Design review of a minibinder against a Pichia CoA-binding protein

A phenylalanine, set in a helix just past a glycine-bearing loop, marked the site on this CoA-binding domain-containing protein from Pichia. A 75-residue minibinder met it with its second and third helices and an acidic tail. All structures and outcomes here were computational predictions, and none was measured experimentally.

Target sequence: MFFAPGRKYAVLGASTNRGKFGNKILRWYINHKLPVKPINPSAEEVEGVKAYPTLNKYIEDLSISDEPIGVSVVTPPQVSFEMFKEVLEKRNADKIASIWFQPGSFDSKVVKYVIEKLGVSKDSVISNNDCILVSGEGKLRDEI

Starting binder: QESLEDLLDQFYDEASGGFDYEEMEEIMDQIIPVMAEIKKNGDPSSPEYREQFAIAYELMAVFQRMQNEDDDDDQ

Folding the sequences together gives this model.
Amino acid sequence: MFFAPGRKYAVLGASTNRGKFGNKILRWYINHKLPVKPINPSAEEVEGVKAYPTLNKYIEDLSISDEPIGVSVVTPPQVSFEMFKEVLEKRNADKIASIWFQPGSFDSKVVKYVIEKLGVSKDSVISNNDCILVSGEGKLRDEI
Amino acid sequence: QESLEDLLDQFYDEASGGFDYEEMEEIMDQIIPVMAEIKKNGDPSSPEYREQFAIAYELMAVFQRMQNEDDDDDQ
């Protein structure tokens, strides 16, 4: 399952541009009152929320009592692959509970990597070309 | 108000014809809530909607790729 009670989230590829999917998806989390942080290499904040340059920087700011996070991926497959590789290298694999790949943000290499190397359960990885802006509310209702 | 099929045709025509990013974005902003409504109150797996959803997700993938290539310093 992608959603869970008390889970915090990240948008990998959040954008300050309100016309881009990375911004719209961040706003989706905010509007549904889900705790979320934008991951963006240079912005200090997006839509009034503190941004982090990498997933690892966000993970390092989590408290010990925080549950592993869910990640919405908007970045190209190669970019997301390098990001998840860095998560594994920093020994933060156990801090990722679920991943939602947006349409166009995944290929077989990165999906295989997050399941086989990062160890995210296949049932917690969405890589079927589904969009959170379309299906997120229904899935949120069904899973929480 | 406009059907998902009509909106998909409009997006394709814009992408194929003159390529106006703002117009394509505006059409995509209309596609998404129509798809969400169909999932909430309709049957997205019906033969009619199954094909339309597959096309819509492919267009989203293409459009998101375009957004990433257009501005690589904001993500």

The phenylalanine was target F21, with K20 and K24 nearby. The site also included target V74, P76, P103 and the stretch from N129 to E137. All mutations were in the binder, and each mutant was compared with the template, the best design up to that point.

Mutant 1. E25→Q changed a residue resting against target G19, and K39→R one that paired with target D130 and touched V134 and S135. No change in affinity was expected. Q25 stayed against G19, while R39 kept only a hydrogen bond to S135, suggesting that the D130 salt bridge was dispensable.

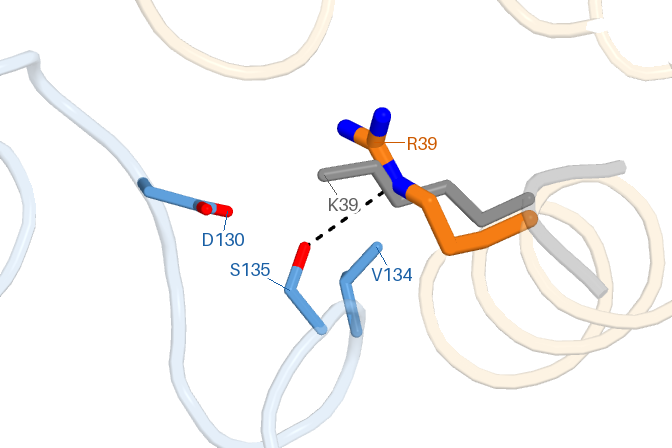
K39→R near target D130, V134 and S135, with the old side chain gray, the new one orange and the target blue. The close-ups each come from a single predicted structure, whose polar contacts are dashed; the discussion ignores those that don't recur across predictions.

Mutant 2. K39→L replaced the same lysine, and Q67→P a glutamine that touched target K20 and hydrogen-bonded to the G19 and F21 backbone. By the model, binding was about as likely as before. L39 lay against target V134 and S135, P67 lost contact, and the pose shifted. New hydrogen bonds, from binder Y21 to target G19 and binder E58 to target N129, may have compensated.

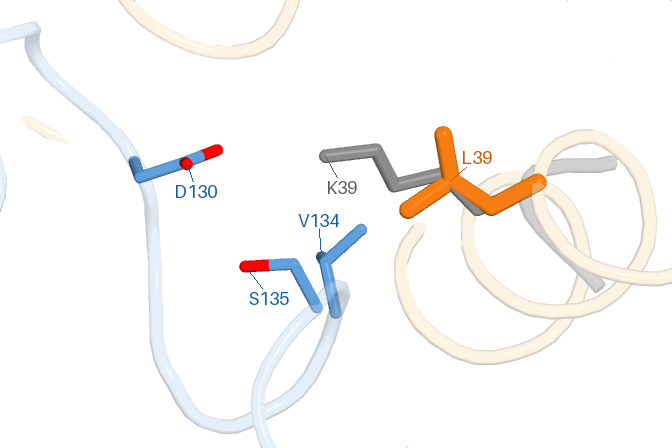
K39→L beside target D130, V134 and S135.

Mutant 3. M35→I altered a contact with target V134, and Q67→E charged the glutamine at target G19, K20 and F21. The pair was expected to reduce affinity sharply. I35 still met V134, but E67 lost the G19 bond, and binder M60 and Q64 slipped from target F21 and V74, respectively. A carboxylate cannot donate hydrogen bonds to backbone carbonyls, though a β-branched residue in the helix could also have been responsible.

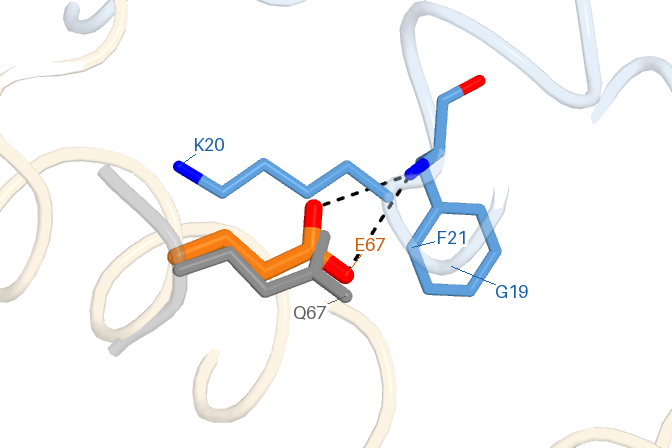
Q67→E with target G19, K20 and F21.

Mutant 4. D29→N and I32→T replaced a salt bridge to target K24 and a hydrophobic contact with F21 and L133. In the tail, D73→E and Q75→K changed residues grazing target S42 and touching G13, respectively. The model made this mutant less likely to bind. N29 hydrogen-bonded to K24, T32 met L133 and V134 but not F21, and the new tail residues only brushed the surface. Lost charge pairing and thinner hydrophobic cover were both plausible causes.

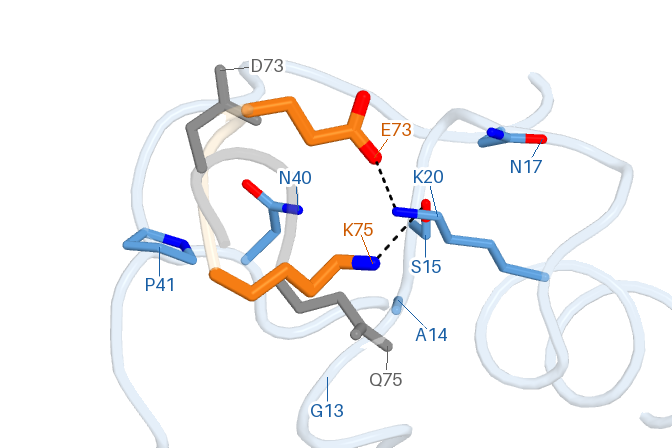
Q75→K and D73→E near target G13, S15, N17 and P41.

Mutant 5. Y21→E removed a binder tyrosine that skimmed target G19 and K20, and E25→D shortened the residue against G19. Expected affinity held level. E21 made no lasting contact, while D25 added a salt bridge to target K24, perhaps offset by binder I32 leaving target F21.

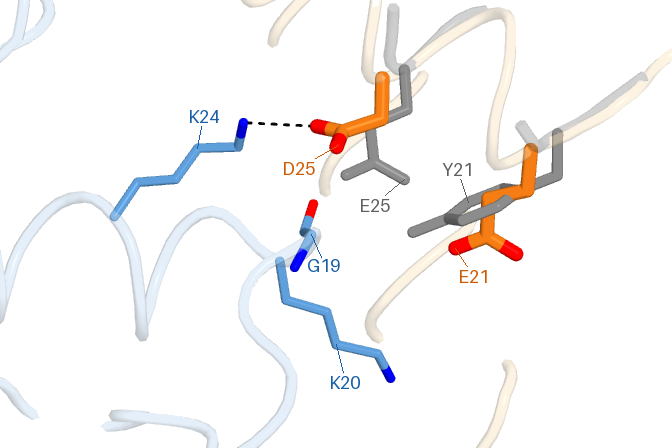
E25→D and Y21→E near target G19, K20 and K24.

Mutant 6. Y57→F altered the ring over target N129, D130 and C131, and M60→A trimmed a contact with F21, P103 and C131. F63→L changed a residue grazing target F21, and N68→F one touching P76 and bonded to the V74 backbone. The modelled likelihood of binding hardly moved. A60 retained only P103, but F57 added V134, L63 met F21, and F68 spread over V74, T75, P76 and S105. Gains and losses in packing may have cancelled.

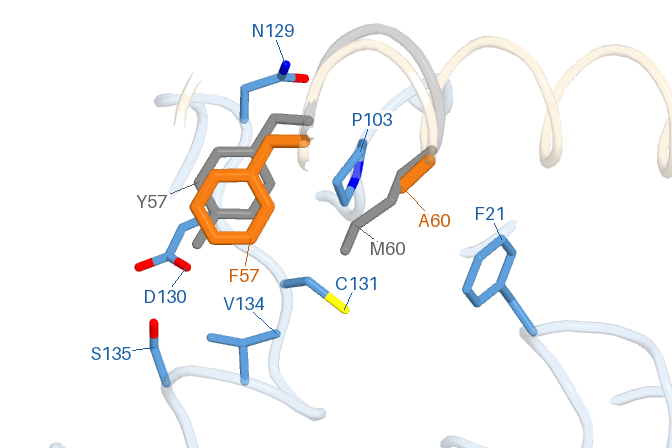
Y57→F and M60→A among target F21, P103, N129, D130, C131 and V134.

Mutant 7. A36→S and K39→Q changed residues touching target V134, Q67→N shortened the link to the target G19 and F21 backbone, and Q75→H replaced the contact with G13. Reduced affinity was expected. S36 hydrogen-bonded to the L133 and V134 backbone and Q39 to S135, but N67 kept only K20 and H75 came away. Binder Q64 and N68 also lost backbone bonds, losses that the new polar contacts apparently could not repay.

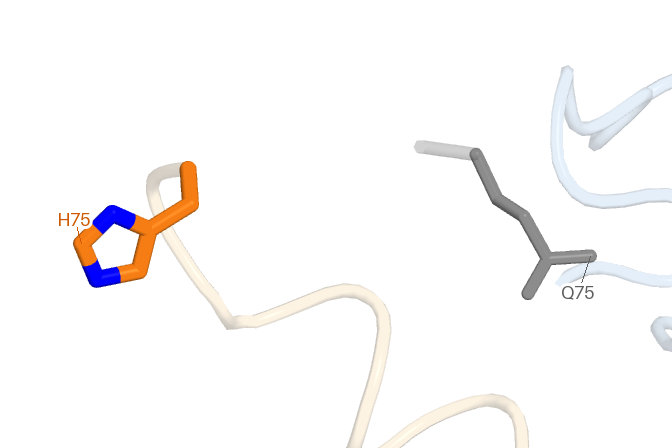
Q75→H, with the old binder laid onto the new pose and no target residue close enough to draw.

Mutant 8. A36→L enlarged the residue at target V134, and A61→G removed a methyl touching P103. M66→L changed a noncontacting position, and N68→L the residue at target V74 and P76. Binding became less likely, by the model. L36 stayed on V134 and L68 covered V74, T75 and P76, but G61 scarcely reached P103 and binder M60 left target F21. Glycine may have loosened the third helix, although its effect was not isolated.

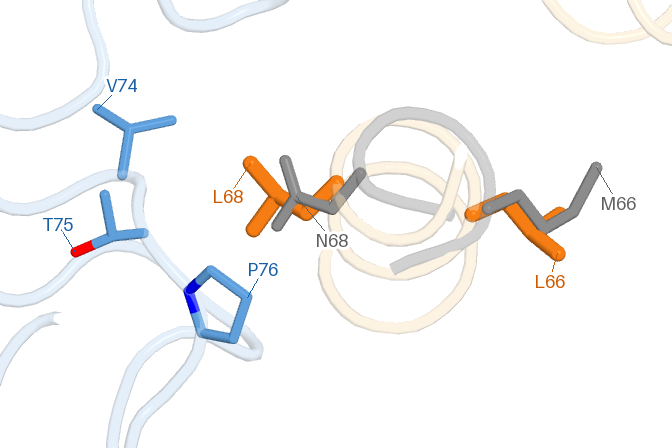
N68→L and M66→L, shown with target V74, T75 and P76.

Mutant 9. A36→L again enlarged the contact with target V134, alongside Q64→I, which replaced a glutamine touching F21 and V74 and bonded to the V74 and P103 backbone. This was expected to enhance affinity, and it became the template. I64 nestled against F21 and P103, while L36 lay on V134. Binder F63 gained F21 and Y57 gained V134, although K39 lost its bonds to target D130 and S135. Nonpolar packing seemed to outweigh the polar losses, but neither mutation was tried alone.

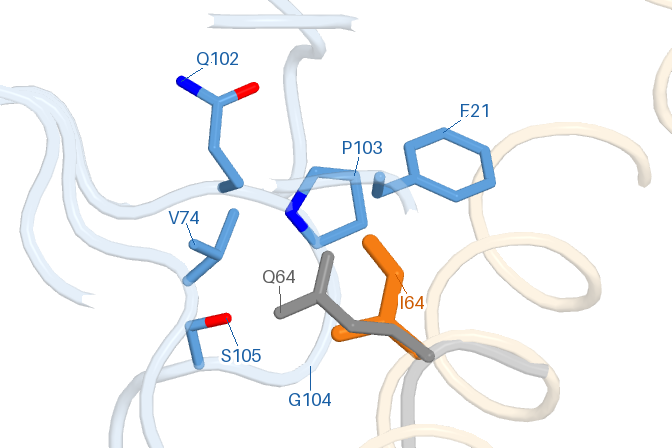
Q64→I among target F21, V74 and P103.

Mutant 10. K40→R changed a residue with no regular partner, and Y57→F removed a hydroxyl from the tyrosine bonded to target D130. E58→D shortened a residue grazing target N129, and D74→T replaced one bonded to S15. The model judged this mutant more likely to bind, so all four mutations entered the template. R40 formed a salt bridge with target E137, F57 covered N129, D130, C131 and V134, and D58 hydrogen-bonded to N129. T74 met G13 and S15, while binder D73 engaged S15, K20 and N40. The benefit may have been spread across these contacts.

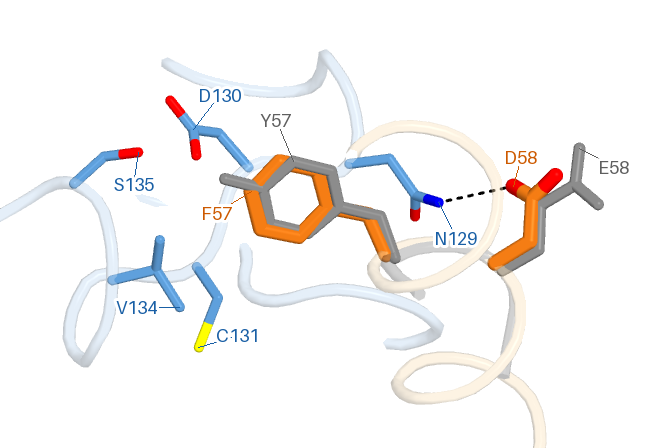
Y57→F and E58→D near target N129, D130, C131 and V134.

Mutant 11. I32→K put a charge in place of the contact with target F21 and L133, and D73→L replaced the aspartate bonded to S15, K20 and N40. The model rated binding far less likely. It could not place the binder reliably, so no new contacts could be read. Burying lysine against hydrophobic residues was a plausible cost, as was leucine in a polar spot.

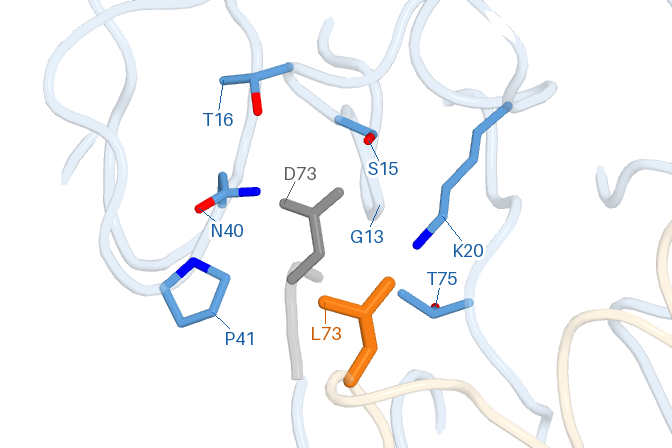
D73→L near target S15, K20 and N40, with the mutant laid onto the template's pose.

Mutant 12. E25→D and F63→K changed residues against target G19 and F21, respectively. N68→R replaced the contact with target V74 and P76, and D71→S a salt bridge to K20. A large reduction in affinity was expected. No trustworthy pose emerged. Since D25 had been tolerated earlier, suspicion fell on the positive charges facing nonpolar surface and on the lost salt bridge.

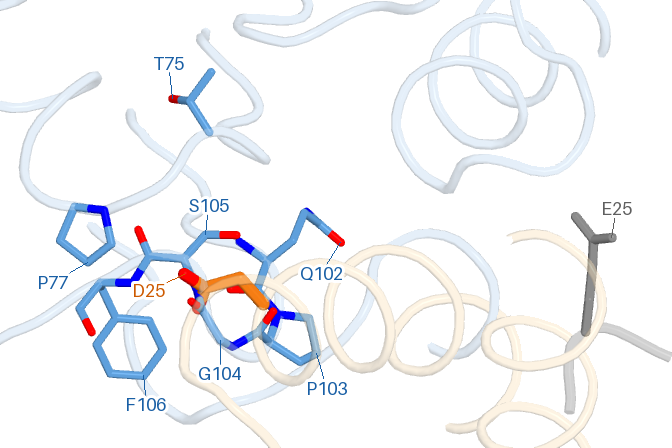
E25→D with the mutant laid onto the template's pose, showing target T75, P77 and Q102 through F106.

Mutant 13. E25→Q changed the contact with target G19, and F53→I that with V134. F63→Y and I64→L altered residues against target F21, the latter also touching P103. This combination was expected to reduce affinity. Q25 and Y63 kept their partners, but I53 lost V134, and L64 traded P103 for V74, G104 and S105. Binder I32 also left F21. Side-chain shape, beyond hydrophobicity alone, appeared to matter.

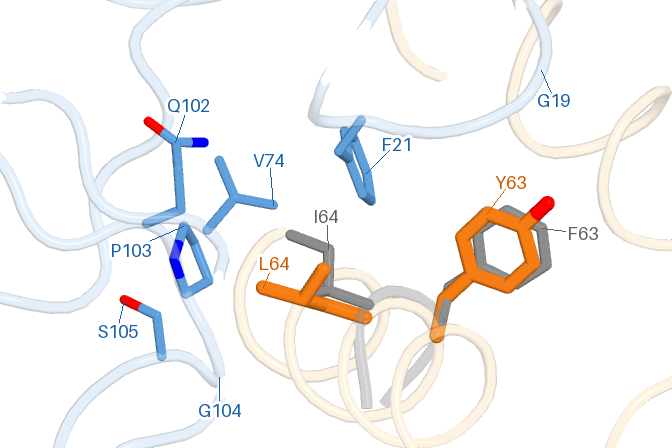
I64→L and F63→Y around target F21, V74, P103 and G104.

Mutant 14. L36→I, F53→Y and F57→V all changed residues touching target V134, with F57 also spanning N129 to C131, while A61→I enlarged the contact with P103. By the model, the result was less likely to bind. I36 and Y53 held V134, V57 merely grazed N129, and I61 met P103, G104 and N129. Binder R40 and D58 lost their bonds to target E137 and N129. The added β-branched residues may have disturbed how the helices sat.

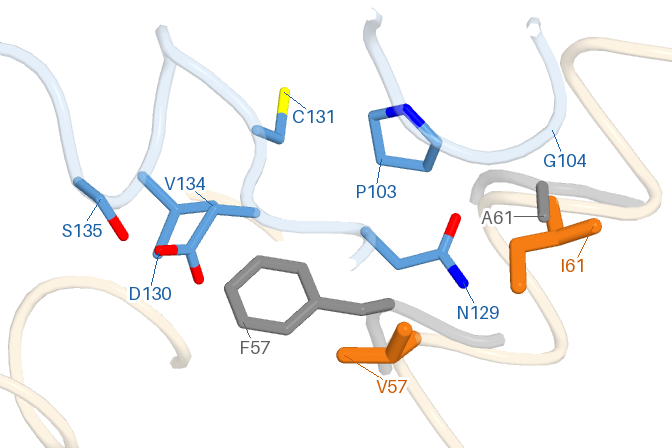
F57→V and A61→I near target P103, G104, N129 and V134.

Mutant 15. D6→E changed a first-helix residue away from the interface, and D73→A removed the carboxylate engaging target S15, K20 and N40. Affinity was expected to stay much the same. A73 still touched S15, and binder D71 picked up a hydrogen bond there while losing its K20 salt bridge. The tail seemed able to rearrange around a small residue.

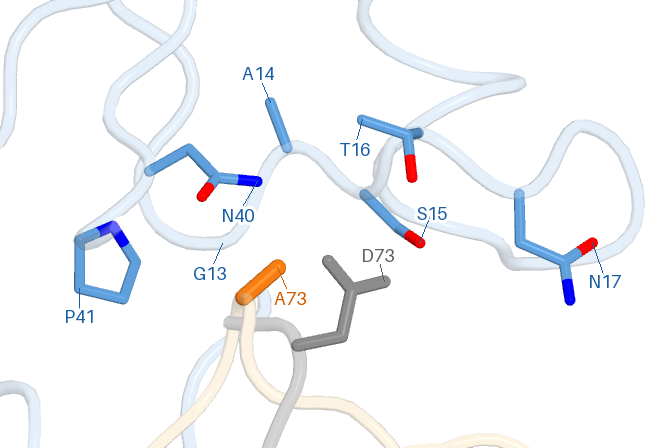
D73→A beside target S15, T16 and N40.

Mutant 16. K39→S shortened a residue touching target V134, and F57→N removed the ring covering N129, D130, C131 and V134. The model found binding neither more nor less likely. S39 only brushed V134 and N57 kept only N129. The contacts did not explain this tolerance, but the ring was evidently not essential in the model.

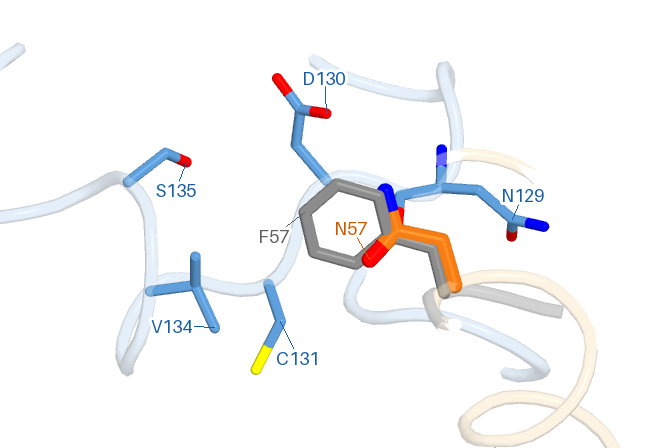
F57→N facing target N129, D130, C131 and V134.

Mutant 17. M28→Y changed a contact with target F21, and F57→S the ring over N129 to C131 and V134. D73→L replaced the link to target S15, K20 and N40, and Q75→E a residue touching P76 and V79. Expected affinity fell steeply. Y28 stayed on F21 and S57 held only N129, while L73 and E75 detached, and binder I32 and T74 lost contacts. Given the tolerance of N57 and A73, a bulky residue at 73 or crowding around F21 seemed a likelier cause than simply losing the ring or carboxylate.

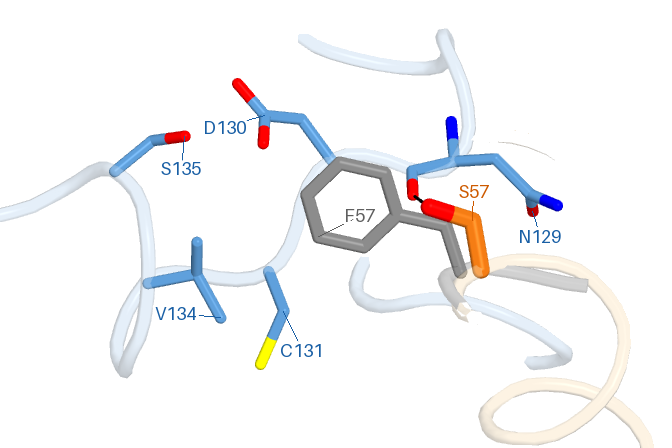
F57→S with target N129, D130, C131 and V134.

Mutant 18. E25→M replaced the residue against target G19, and N68→F the asparagine at target V74 and P76. No appreciable shift in affinity was expected. M25 kept G19, and F68 again covered V74, T75, P76 and S105. The wider contact may only have repaid the lost backbone hydrogen bond.

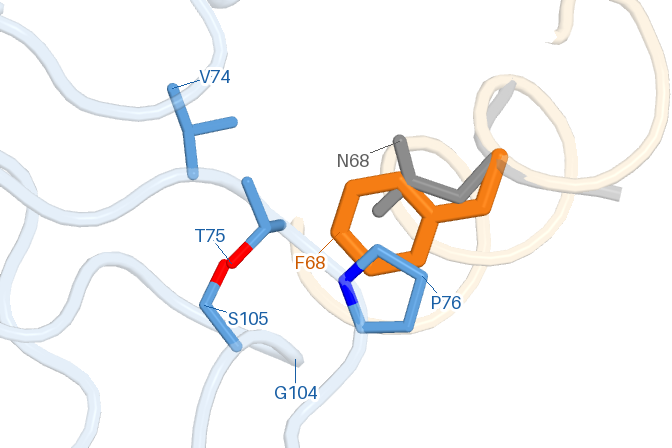
N68→F over target V74, T75, P76 and S105.

The best design overall was mutant 10, which carried A36→L, K40→R, Y57→F, E58→D, Q64→I and D74→T. It had a confidently modelled interface and was expected to bind more strongly than the starting binder.

Final binder: QESLEDLLDQFYDEASGGFDYEEMEEIMDQIIPVMLEIKRNGDPSSPEYREQFAIAFDLMAVFIRMQNEDDDDTQ

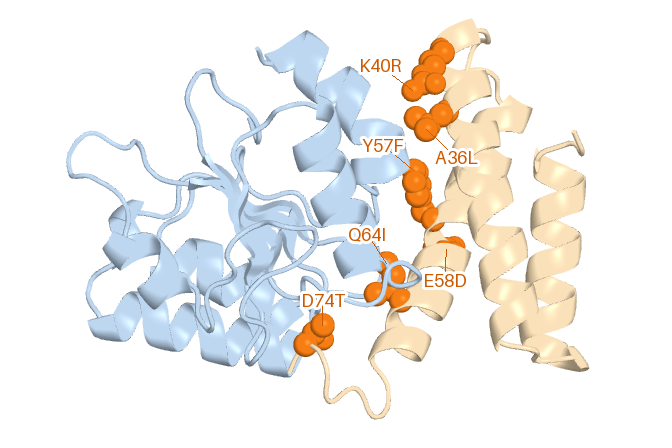
The final complex, with the target pale blue, the binder pale orange and side chains differing from the start as orange spheres.

The predictions favored hydrophobic cover on two target patches. Binder M28, I32, M60, F63 and I64 surrounded target F21, with M60, A61 and I64 meeting P103, while binder M35, L36, F53 and F57 covered target V134. At the margins, the favored design paired binder D29 with target K24, R40 with E137, D58 with N129, and D71 and D73 with K20, and kept Q67 and N68 for backbone hydrogen bonds. Binder positions 25 and 39 accepted varied side chains, 57 tolerated asparagine, 68 phenylalanine and 73 alanine.

Because mutations came in groups, the warnings were less certain. The predictions disfavored mutants with lysine at binder positions 32 or 63, arginine at 68, glutamate at 67, leucine at 73, or glycine or isoleucine at 61. Above all, they favored closely fitting nonpolar side chains around target F21 and V134, with charges left at the rim.